User: Which surface of the target does this binder cover, and with what? The target is an HNH endonuclease signature motif containing protein from Nocardioides, possibly one domain of it. These are the two chains.
Target sequence: IDLNEHRWNHGHDPTPLLREQVNLTHPTCVFSHCTRPSRSCDADHIIEHDQGGPTCSCNLAPLCRHHHRLKTHGGWTYQRTAARVFRWTSPHGHMYINDLTHQRHT
Starting binder, a 78-residue minibinder: GEEEEERLLAENPEEAEAQIPFILDSIEAHGGESPEEFARILMEDDEEEDEEDEEGQLFWRIAVRLALEMYRARRRNQ

Predicted complex (target, then binder):
């Protein structure tokens, strides 16, 4: 699978191929200090789908169920600032950089 | 159980400890009238959820419970 290919689809749910690309690009949940494998995560829209966010390889990231609930109910937001770098913003405006560029998978 | 929770925390305190400030920030912002209810929402799996990661679930429950206790302690001292 070519991880540099920009894949997308209509609708909310990624195709299996797009999901596999997301999981291979990001081996774990992208929340800070999380190691949950991406195959066990939700494919989350960085820009929300109902806000016009595309279902594409550049706008999807894996979040485990716990951090997905923390984002959904707990006021956390995030941006992808580089291919493997995510900036998380707390509900009080505290910013945390999760740089996964050199992440060890095992 | 409770013995398993204490063992995991003792063996991996940094992992649970790292999540506590993130969860506490959310409880302070979104706990509303019932921070206990909010904490329960964070700890509960979805009814349709069938995930098998018992160790990950245990770590999360510990971190949420500790964050809630810290929140309560801060309110008590005000």

Advisor: The site is rich in histidine and arginine. It combines a helical stretch of the target (Arg65 to Gly74), strand residues Trp76, Ser90, His94 and Tyr96, and loops around Phe31 to Arg40 and Pro91 to His92. The binder lays three helices on it. Helix 2 carries Phe22, which sits among target Phe31, Trp76 and Tyr96, with Gln19, Asp25 and Ser26 hydrogen bonding nearby. Helix 3 brings Phe38, Ile41 and Leu42 to target His73 and Leu70. Helix 4 and the loop before it add Trp60 and acids facing target arginines. Structures and outcomes alike are computed here; nothing has been measured. The starting design is the first baseline.

User: Take Phe22Tyr, in helix 2. What does the phenylalanine do, and what follows?

Advisor: Phe22 packs against target Phe31, Ser32, His33, Trp76 and Tyr96, and its backbone hydrogen bonds to Trp76. The edit is predicted to be harmless, about level with the baseline, which stays as it is. Tyr22 keeps the aromatic packing and the backbone bond, and hydrogen bonds to His33 instead of packing on it. Presumably one more hydroxyl changes little where the ring is already well placed.

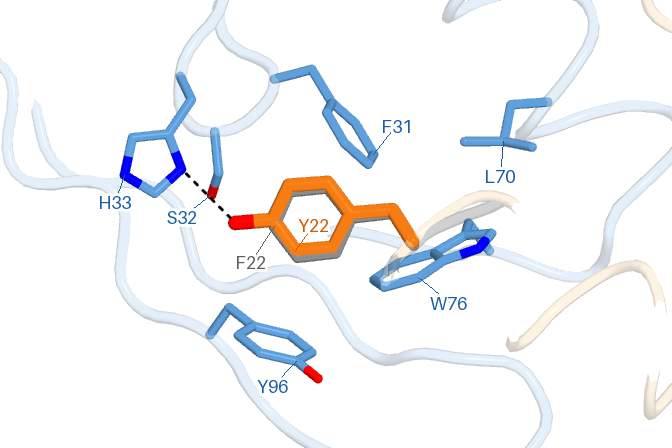
Phe22Tyr in close-up, with the old side chain gray, the new one orange and target residues Phe31, Ser32, His33, Leu70, Trp76 and Tyr96 blue. Dashes in these pictures mark polar contacts in a single prediction; only those that persist from model to model count as bonds in the text.

User: Now Phe22Ile + Asp25Arg + Asp45Glu, against the same baseline?

Advisor: Besides Phe22's aromatic contacts, this touches Asp25, in helix 2, which hydrogen bonds to target Ser90 and His92 and packs on Pro91 and His92. Asp45, in a loop, only grazes His66. The variant underperforms in silico by a wide margin, so the baseline stands. Ile22 reaches only Phe31 and Trp76; Arg25 packs on Trp76, Pro91 and His92, with a backbone hydrogen bond to His92; Glu45 has no steady contact. Binder Glu28 gains a hydrogen bond to His92, while His30 loses Pro91 and Trp60 loses His67. A smaller, non-aromatic side chain at 22 and a reversed charge at 25 are both plausible causes, but the edits come together and can't be separated.

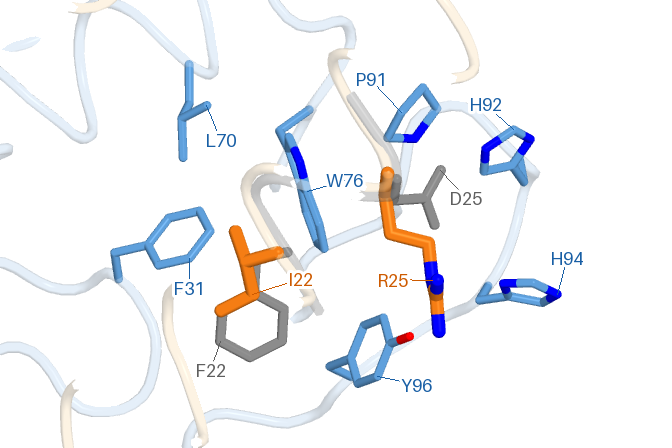
Phe22Ile and Asp25Arg, shown with target residues Phe31, Leu70, Trp76, Pro91, His92, His94 and Tyr96.

User: What about Gln19Arg + Glu28Gln + Phe38Leu?

Advisor: Gln19, in helix 2, hydrogen bonds to the backbone of target Ser32 and His33 and to His67. Glu28, in the same helix, lightly brushes His92, and Phe38, in helix 3, packs on His73. The modelled interface deteriorates, and the edits are not kept. Arg19 finds no steady contact, Gln28 still only brushes His92, and Leu38 still packs on His73. Leu42 gains packing on Arg69, but Ala18 loses His33 and Phe22 loses Ser32. The clearest loss is Gln19's hydrogen bonding, perhaps because a longer, charged side chain suits this spot poorly, though the variant doesn't isolate it.

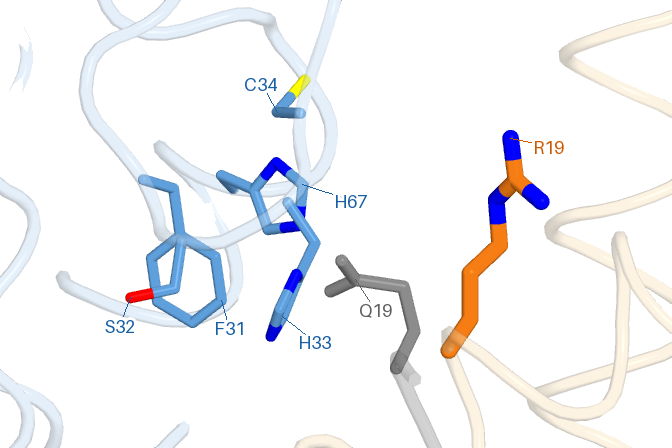
Gln19Arg, shown with target residues Phe31, Ser32, His33, Cys34 and His67.

User: And Ala18Gly, one position earlier in helix 2?

Advisor: Ala18 packs its small side chain on target His33. Removing it is computed to be harmless: the variant ranks about equal, and the baseline keeps its alanine. Gly18 retains only a slight touch on His33. The likely reason is that a single methyl group contributes little here.

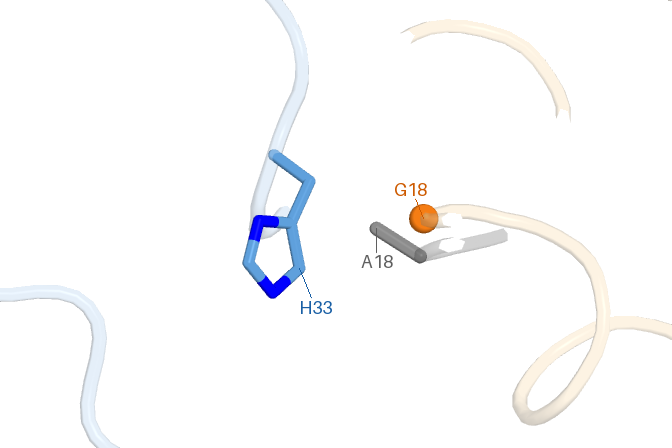
Ala18Gly, shown with target residue His33.

User: Back to position 19, with Gln19Val alone?

Advisor: This puts the same hydrogen bonds at stake, those to the backbone of target Ser32 and His33 and to His67. The edit is predicted to be strongly harmful and is dropped. The model no longer settles on a trustworthy placement of the binder, so there are no new contacts to read. Valine's side chain can't hydrogen bond, which probably matters at a position that depends on it.

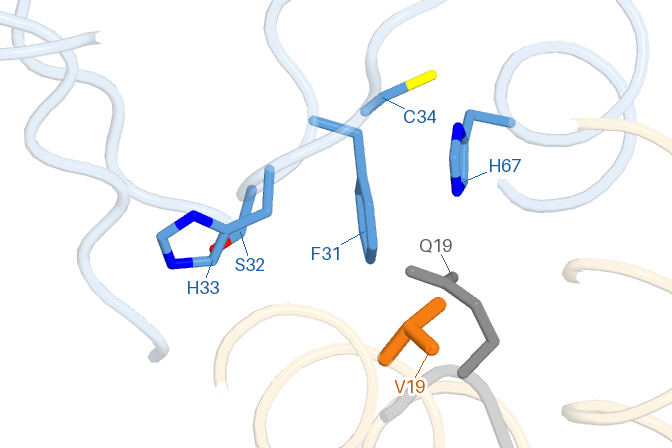
Gln19Val, shown with target residues Phe31, Ser32, His33, Cys34 and His67.

User: In helix 4, how does Gln57Ile behave?

Advisor: Gln57 hydrogen bonds to target His66. The variant is predicted to perform about as well as the baseline, which is left unchanged. Ile57 packs on His66 instead. One polar contact is traded for a nonpolar one, and the exchange seems roughly even.

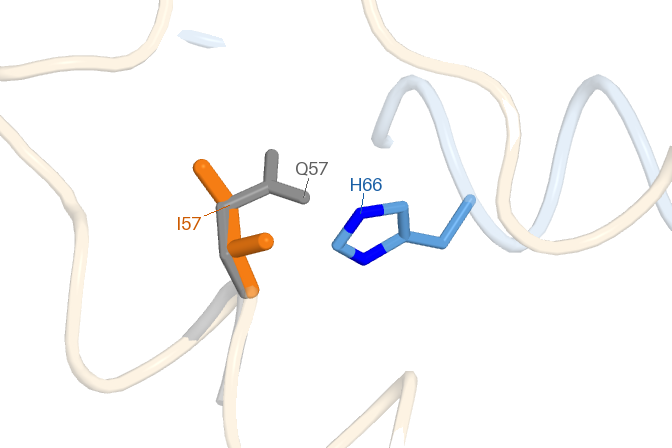
Gln57Ile, shown with target residue His66.

User: Next, Asp25Asn + Ser26Asn + Trp60Tyr?

Advisor: Asp25 holds target Ser90, Pro91 and His92. Ser26, beside it in helix 2, hydrogen bonds to the backbone of Gly74 and to Trp76, and packs on Gly74. Trp60, in helix 4, packs on His66, His67 and Leu70. Together the edits are computed to be very unfavorable, and none is carried forward. The binder has no reliable modelled position, so contacts can't be compared. Lost charge at 25, added bulk at 26 and a smaller aromatic at 60 could each contribute; nothing here tells them apart.

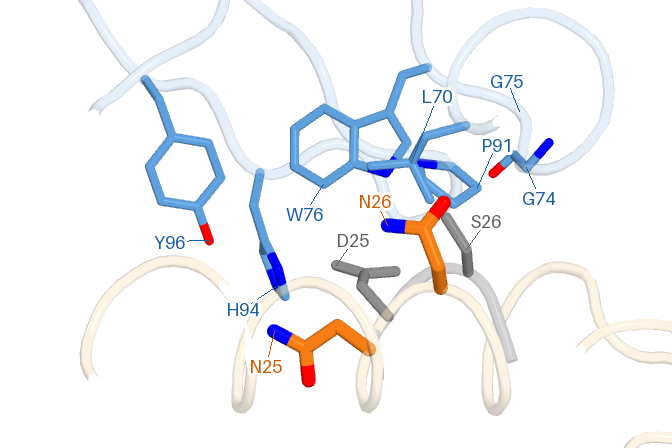
Asp25Asn and Ser26Asn, with the variant laid onto the earlier design's pose, near target residues Leu70, Gly74, Gly75, Trp76, Pro91, His94 and Tyr96.

User: Does removing a charge matter in helix 4, with Asp53Gln?

Advisor: Asp53 forms a salt bridge with target Arg36. Its replacement is predicted to be harmless, with no clear difference in rank, and the baseline retains the aspartate. Gln53 still packs on Arg36. That remaining contact may offset the lost charge pairing.

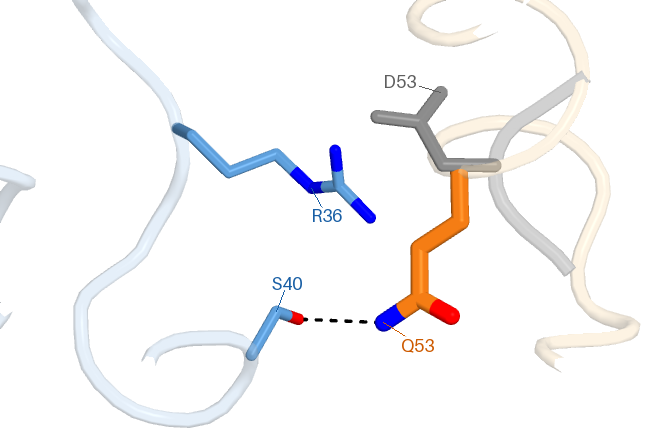
Asp53Gln, shown with target residues Arg36 and Ser40.

User: Also in helix 4, Gly56Tyr?

Advisor: Gly56 has no side chain to offer and makes only marginal contact with target His66. The variant outperforms the baseline in silico, so Tyr56 is carried forward into a new baseline. The tyrosine packs on Arg36, Cys64 and His66. A large aromatic side chain probably helps by covering surface that glycine leaves open.

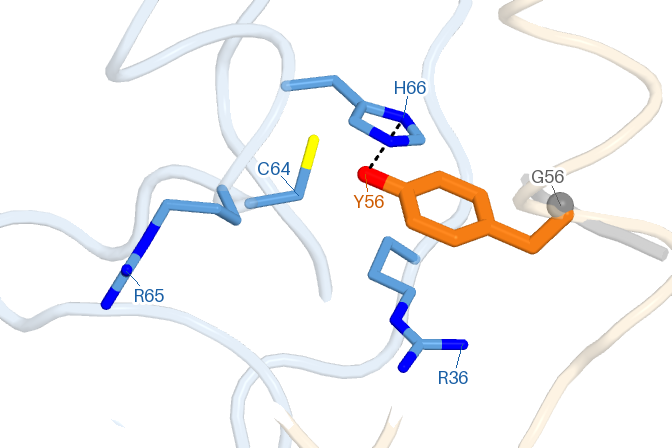
Gly56Tyr, shown with target residues Arg36, Cys64, Arg65 and His66.

User: With Tyr56 in place, what does Phe22Asn do?

Advisor: Phe22 still packs among target Phe31, Ser32, His33, Trp76 and Tyr96. The edit is predicted to be severely harmful, and Phe22 stays. Asn22 keeps the backbone hydrogen bond to Trp76 but packs on Trp76 alone, and neighboring Asp25 loses its hydrogen bonds to Ser90 and His92. A small polar side chain likely can't replace an aromatic ring in this pocket.

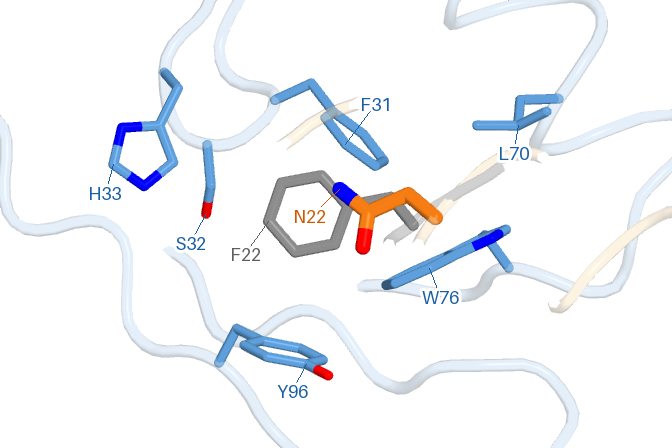
Phe22Asn, shown with target residues Phe31, Ser32, His33, Leu70, Trp76 and Tyr96.

User: Then Asp25Glu + Glu28Val + Glu48Gln?

Advisor: Asp25 has its hydrogen bonds to target Ser90 and His92 and its packing on Pro91 and His92; Glu28 skims His92; Glu48, in a loop, has no steady contact. The variant is computed to be neutral, so the baseline doesn't move. Glu25 now packs on Trp76, Pro91, His92 and His94 and hydrogen bonds to Ser90, His92, His94 and Tyr96. Val28 packs on His92, and Gln48 remains free. The contacts don't explain why this wider reach brings no predicted gain.

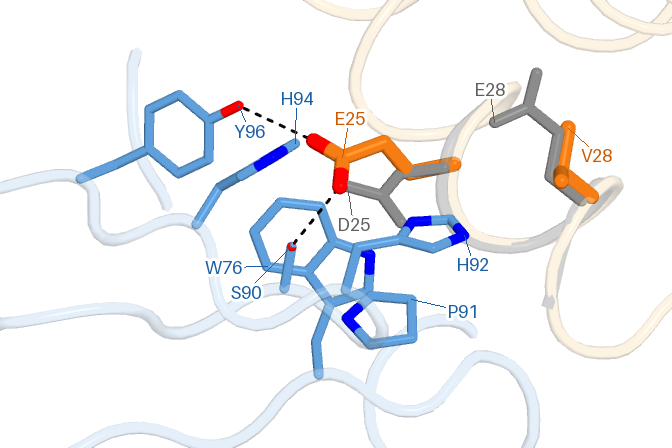
Asp25Glu and Glu28Val, shown with target residues Trp76, Ser90, Pro91, His92, His94 and Tyr96.

User: What about three neighbors in helix 2, Ala18Val + Asp25Thr + Ser26Tyr?

Advisor: Ala18 packs on target His33, Asp25 engages Ser90, Pro91 and His92, and Ser26 bonds to Gly74's backbone and to Trp76. The variant falls far below the baseline in silico and is set aside. Again the model gives no dependable placement, so new contacts can't be described. Losing the acid at 25 and putting a bulky ring at 26, against a glycine, are reasonable suspects, but neither is isolated.

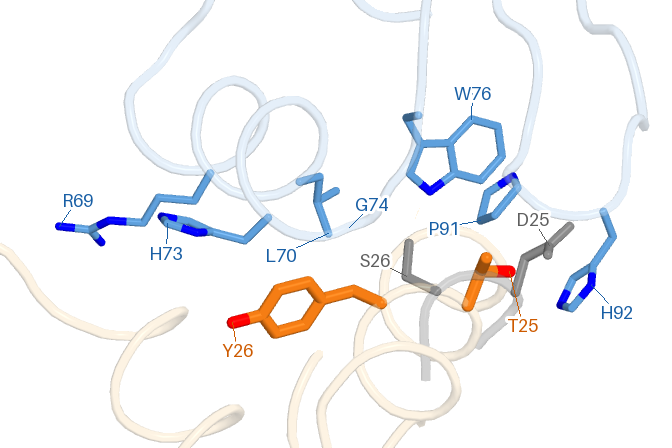
Asp25Thr and Ser26Tyr, shown with target residues Arg69, Leu70, His73, Gly74, Trp76, Pro91 and His92.

User: And Asp25Glu by itself?

Advisor: The aspartate's partners are unchanged: target Ser90, Pro91 and His92. On its own the edit is predicted to be harmless, and Asp25 remains in the baseline. Glu25 hydrogen bonds to Ser90, His94 and Tyr96, packs on Pro91, His92 and His94, and makes a backbone hydrogen bond to His92. Both acids keep a negative charge beside these histidines, which may be why they rank alike.

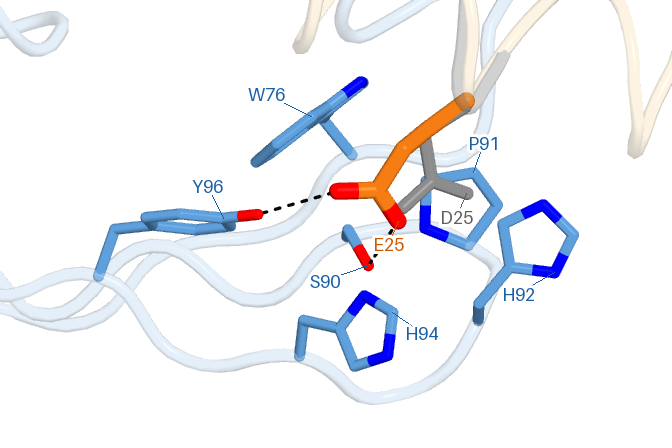
Asp25Glu, shown with target residues Trp76, Ser90, Pro91, His92, His94 and Tyr96.

User: Now Phe22Tyr + Glu44Ala + Gln57Ser?

Advisor: Phe22 fills the aromatic pocket, Glu44, in a loop, packs on and salt bridges with target Arg69, and Gln57 hydrogen bonds to His66. The modelled interface improves, and all three edits enter the new baseline. Tyr22 keeps its packing on Phe31, Ser32, Trp76 and Tyr96 and hydrogen bonds to Ser32 and His33. Ala44 packs on Arg69, with a backbone hydrogen bond to it, and Ser57 still bonds to His66. Elsewhere, Phe38 gains Gly74, Glu52 a salt bridge with Arg39, and Asp53 a hydrogen bond to Ser40, while Tyr56 loses Cys64. The new polar contacts may outweigh the lost salt bridge, but no single edit can take the credit.

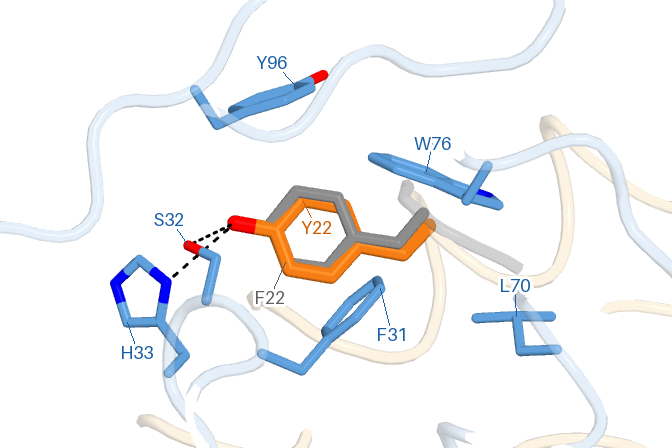
Phe22Tyr, shown with target residues Phe31, Ser32, His33, Leu70, Trp76 and Tyr96.

User: On that baseline, Ile41Arg in helix 3?

Advisor: Ile41 packs on target His73. The edit is computed to be unfavorable, and Ile41 is kept. Arg41 both packs on and hydrogen bonds to His73. Gln19 gains a hydrogen bond to His33's backbone and Tyr22 a backbone one to Trp76, but Tyr22 loses its bond to Ser32 and His30 its packing on Gly74 and Gly75. A positive charge may simply be unwelcome on a surface this rich in arginine and histidine.

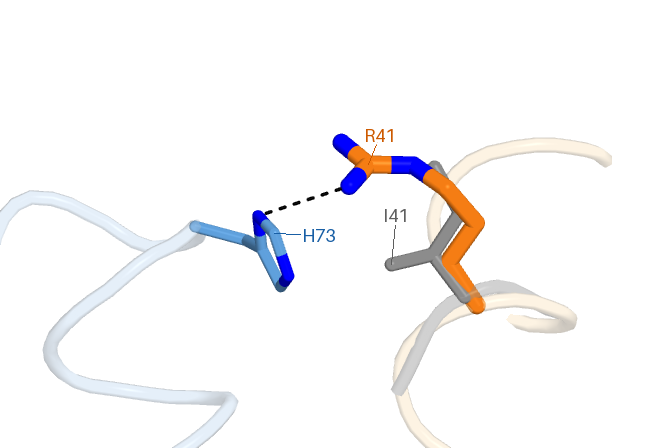
Ile41Arg, shown with target residue His73.

User: How about Tyr22Phe + Leu42Thr + Asp45Arg?

Advisor: Tyr22 packs in the aromatic pocket and hydrogen bonds to target Ser32 and His33; Leu42, in helix 3, packs on Leu70; Asp45 makes slight contact with Arg69. The variant underperforms in silico by a large margin, and the baseline holds. Phe22 keeps the packing without the hydrogen bonds, Thr42 has only a backbone hydrogen bond to His66, and Arg45 has no steady contact. Trp60 gains Leu70, while Ala44 loses its packing on Arg69. Phenylalanine and tyrosine rank alike in the earlier direct comparison, so the smaller, more polar Thr42 and the charge reversal at 45 are stronger suspects, though unproven.

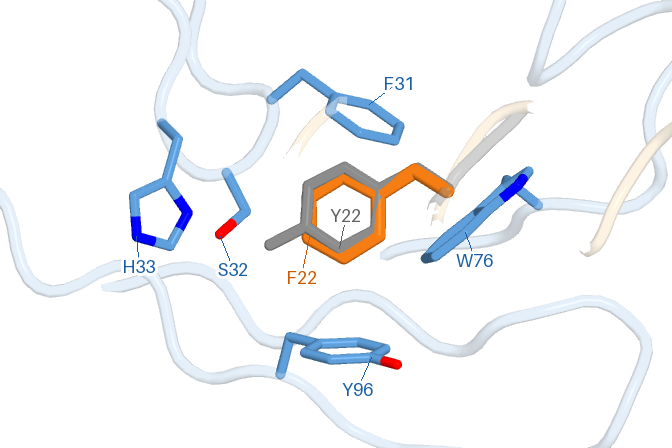
Tyr22Phe, shown with target residues Phe31, Ser32, His33, Trp76 and Tyr96.

User: And Ile41Arg + Asp50Ser + Leu66Met?

Advisor: Ile41 packs on target His73, while Asp50, in a loop, and Leu66, in helix 4, have no steady target contact. The variant is predicted to be harmful, and the baseline is unchanged. Arg41 again packs on and hydrogen bonds to His73; Ser50 and Met66 touch nothing steadily. Tyr22 and His30 lose the same contacts as with Ile41Arg alone, so the arginine is the likely cause.

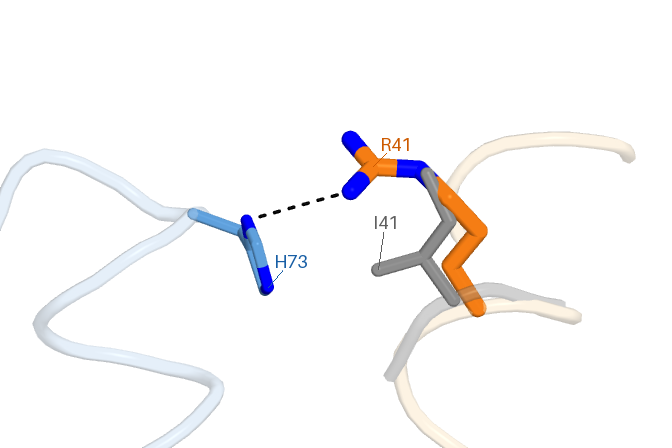
Ile41Arg, shown with target residue His73.

User: Which design comes out best, and what does this target want from a binder?

Advisor: The best is the baseline carrying Phe22Tyr, Glu44Ala, Gly56Tyr and Gln57Ser, which is predicted to be far better than the start.
Best design: GEEEEERLLAENPEEAEAQIPYILDSIEAHGGESPEEFARILMADDEEEDEEDEEYSLFWRIAVRLALEMYRARRRNQ

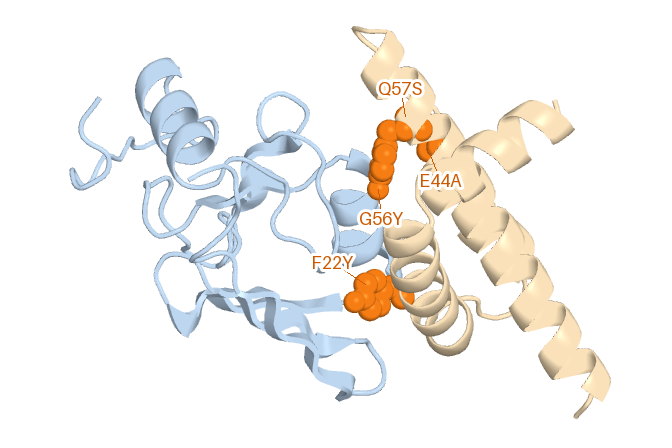
The whole modelled complex, target pale blue and binder pale orange, with the side chains that differ from the start as orange spheres.

The predictions favor an aromatic at 22, set among target Phe31, Trp76 and Tyr96. Tyrosine and phenylalanine both serve, asparagine fails alone, and isoleucine fails in company. Position 19 wants a side chain that hydrogen bonds as glutamine does to the Ser32 backbone and His67; valine fails alone, and arginine in a losing group. Position 25 accepts either acid near Ser90 and His92, while arginine, asparagine and threonine appear only in losing groups. Small Ser26, against Gly74, is best left alone, with the same caveat.

In helix 3, keep Ile41 nonpolar against His73, and probably Leu42 against Leu70. In helix 4, a large aromatic at 56 is the one gain traced to a single edit. Position 57 is tolerant, and Asp53 can lose its charge without predicted cost. Acids such as Asp46, which pairs with Arg65 and Arg69, suit the target's positive charge, though that one is untested. Avoid adding positive charge to the binder's face, trading the aromatic at 22 for something small, and assuming that more contacts mean stronger predicted binding: Glu25 and Arg41 both argue otherwise.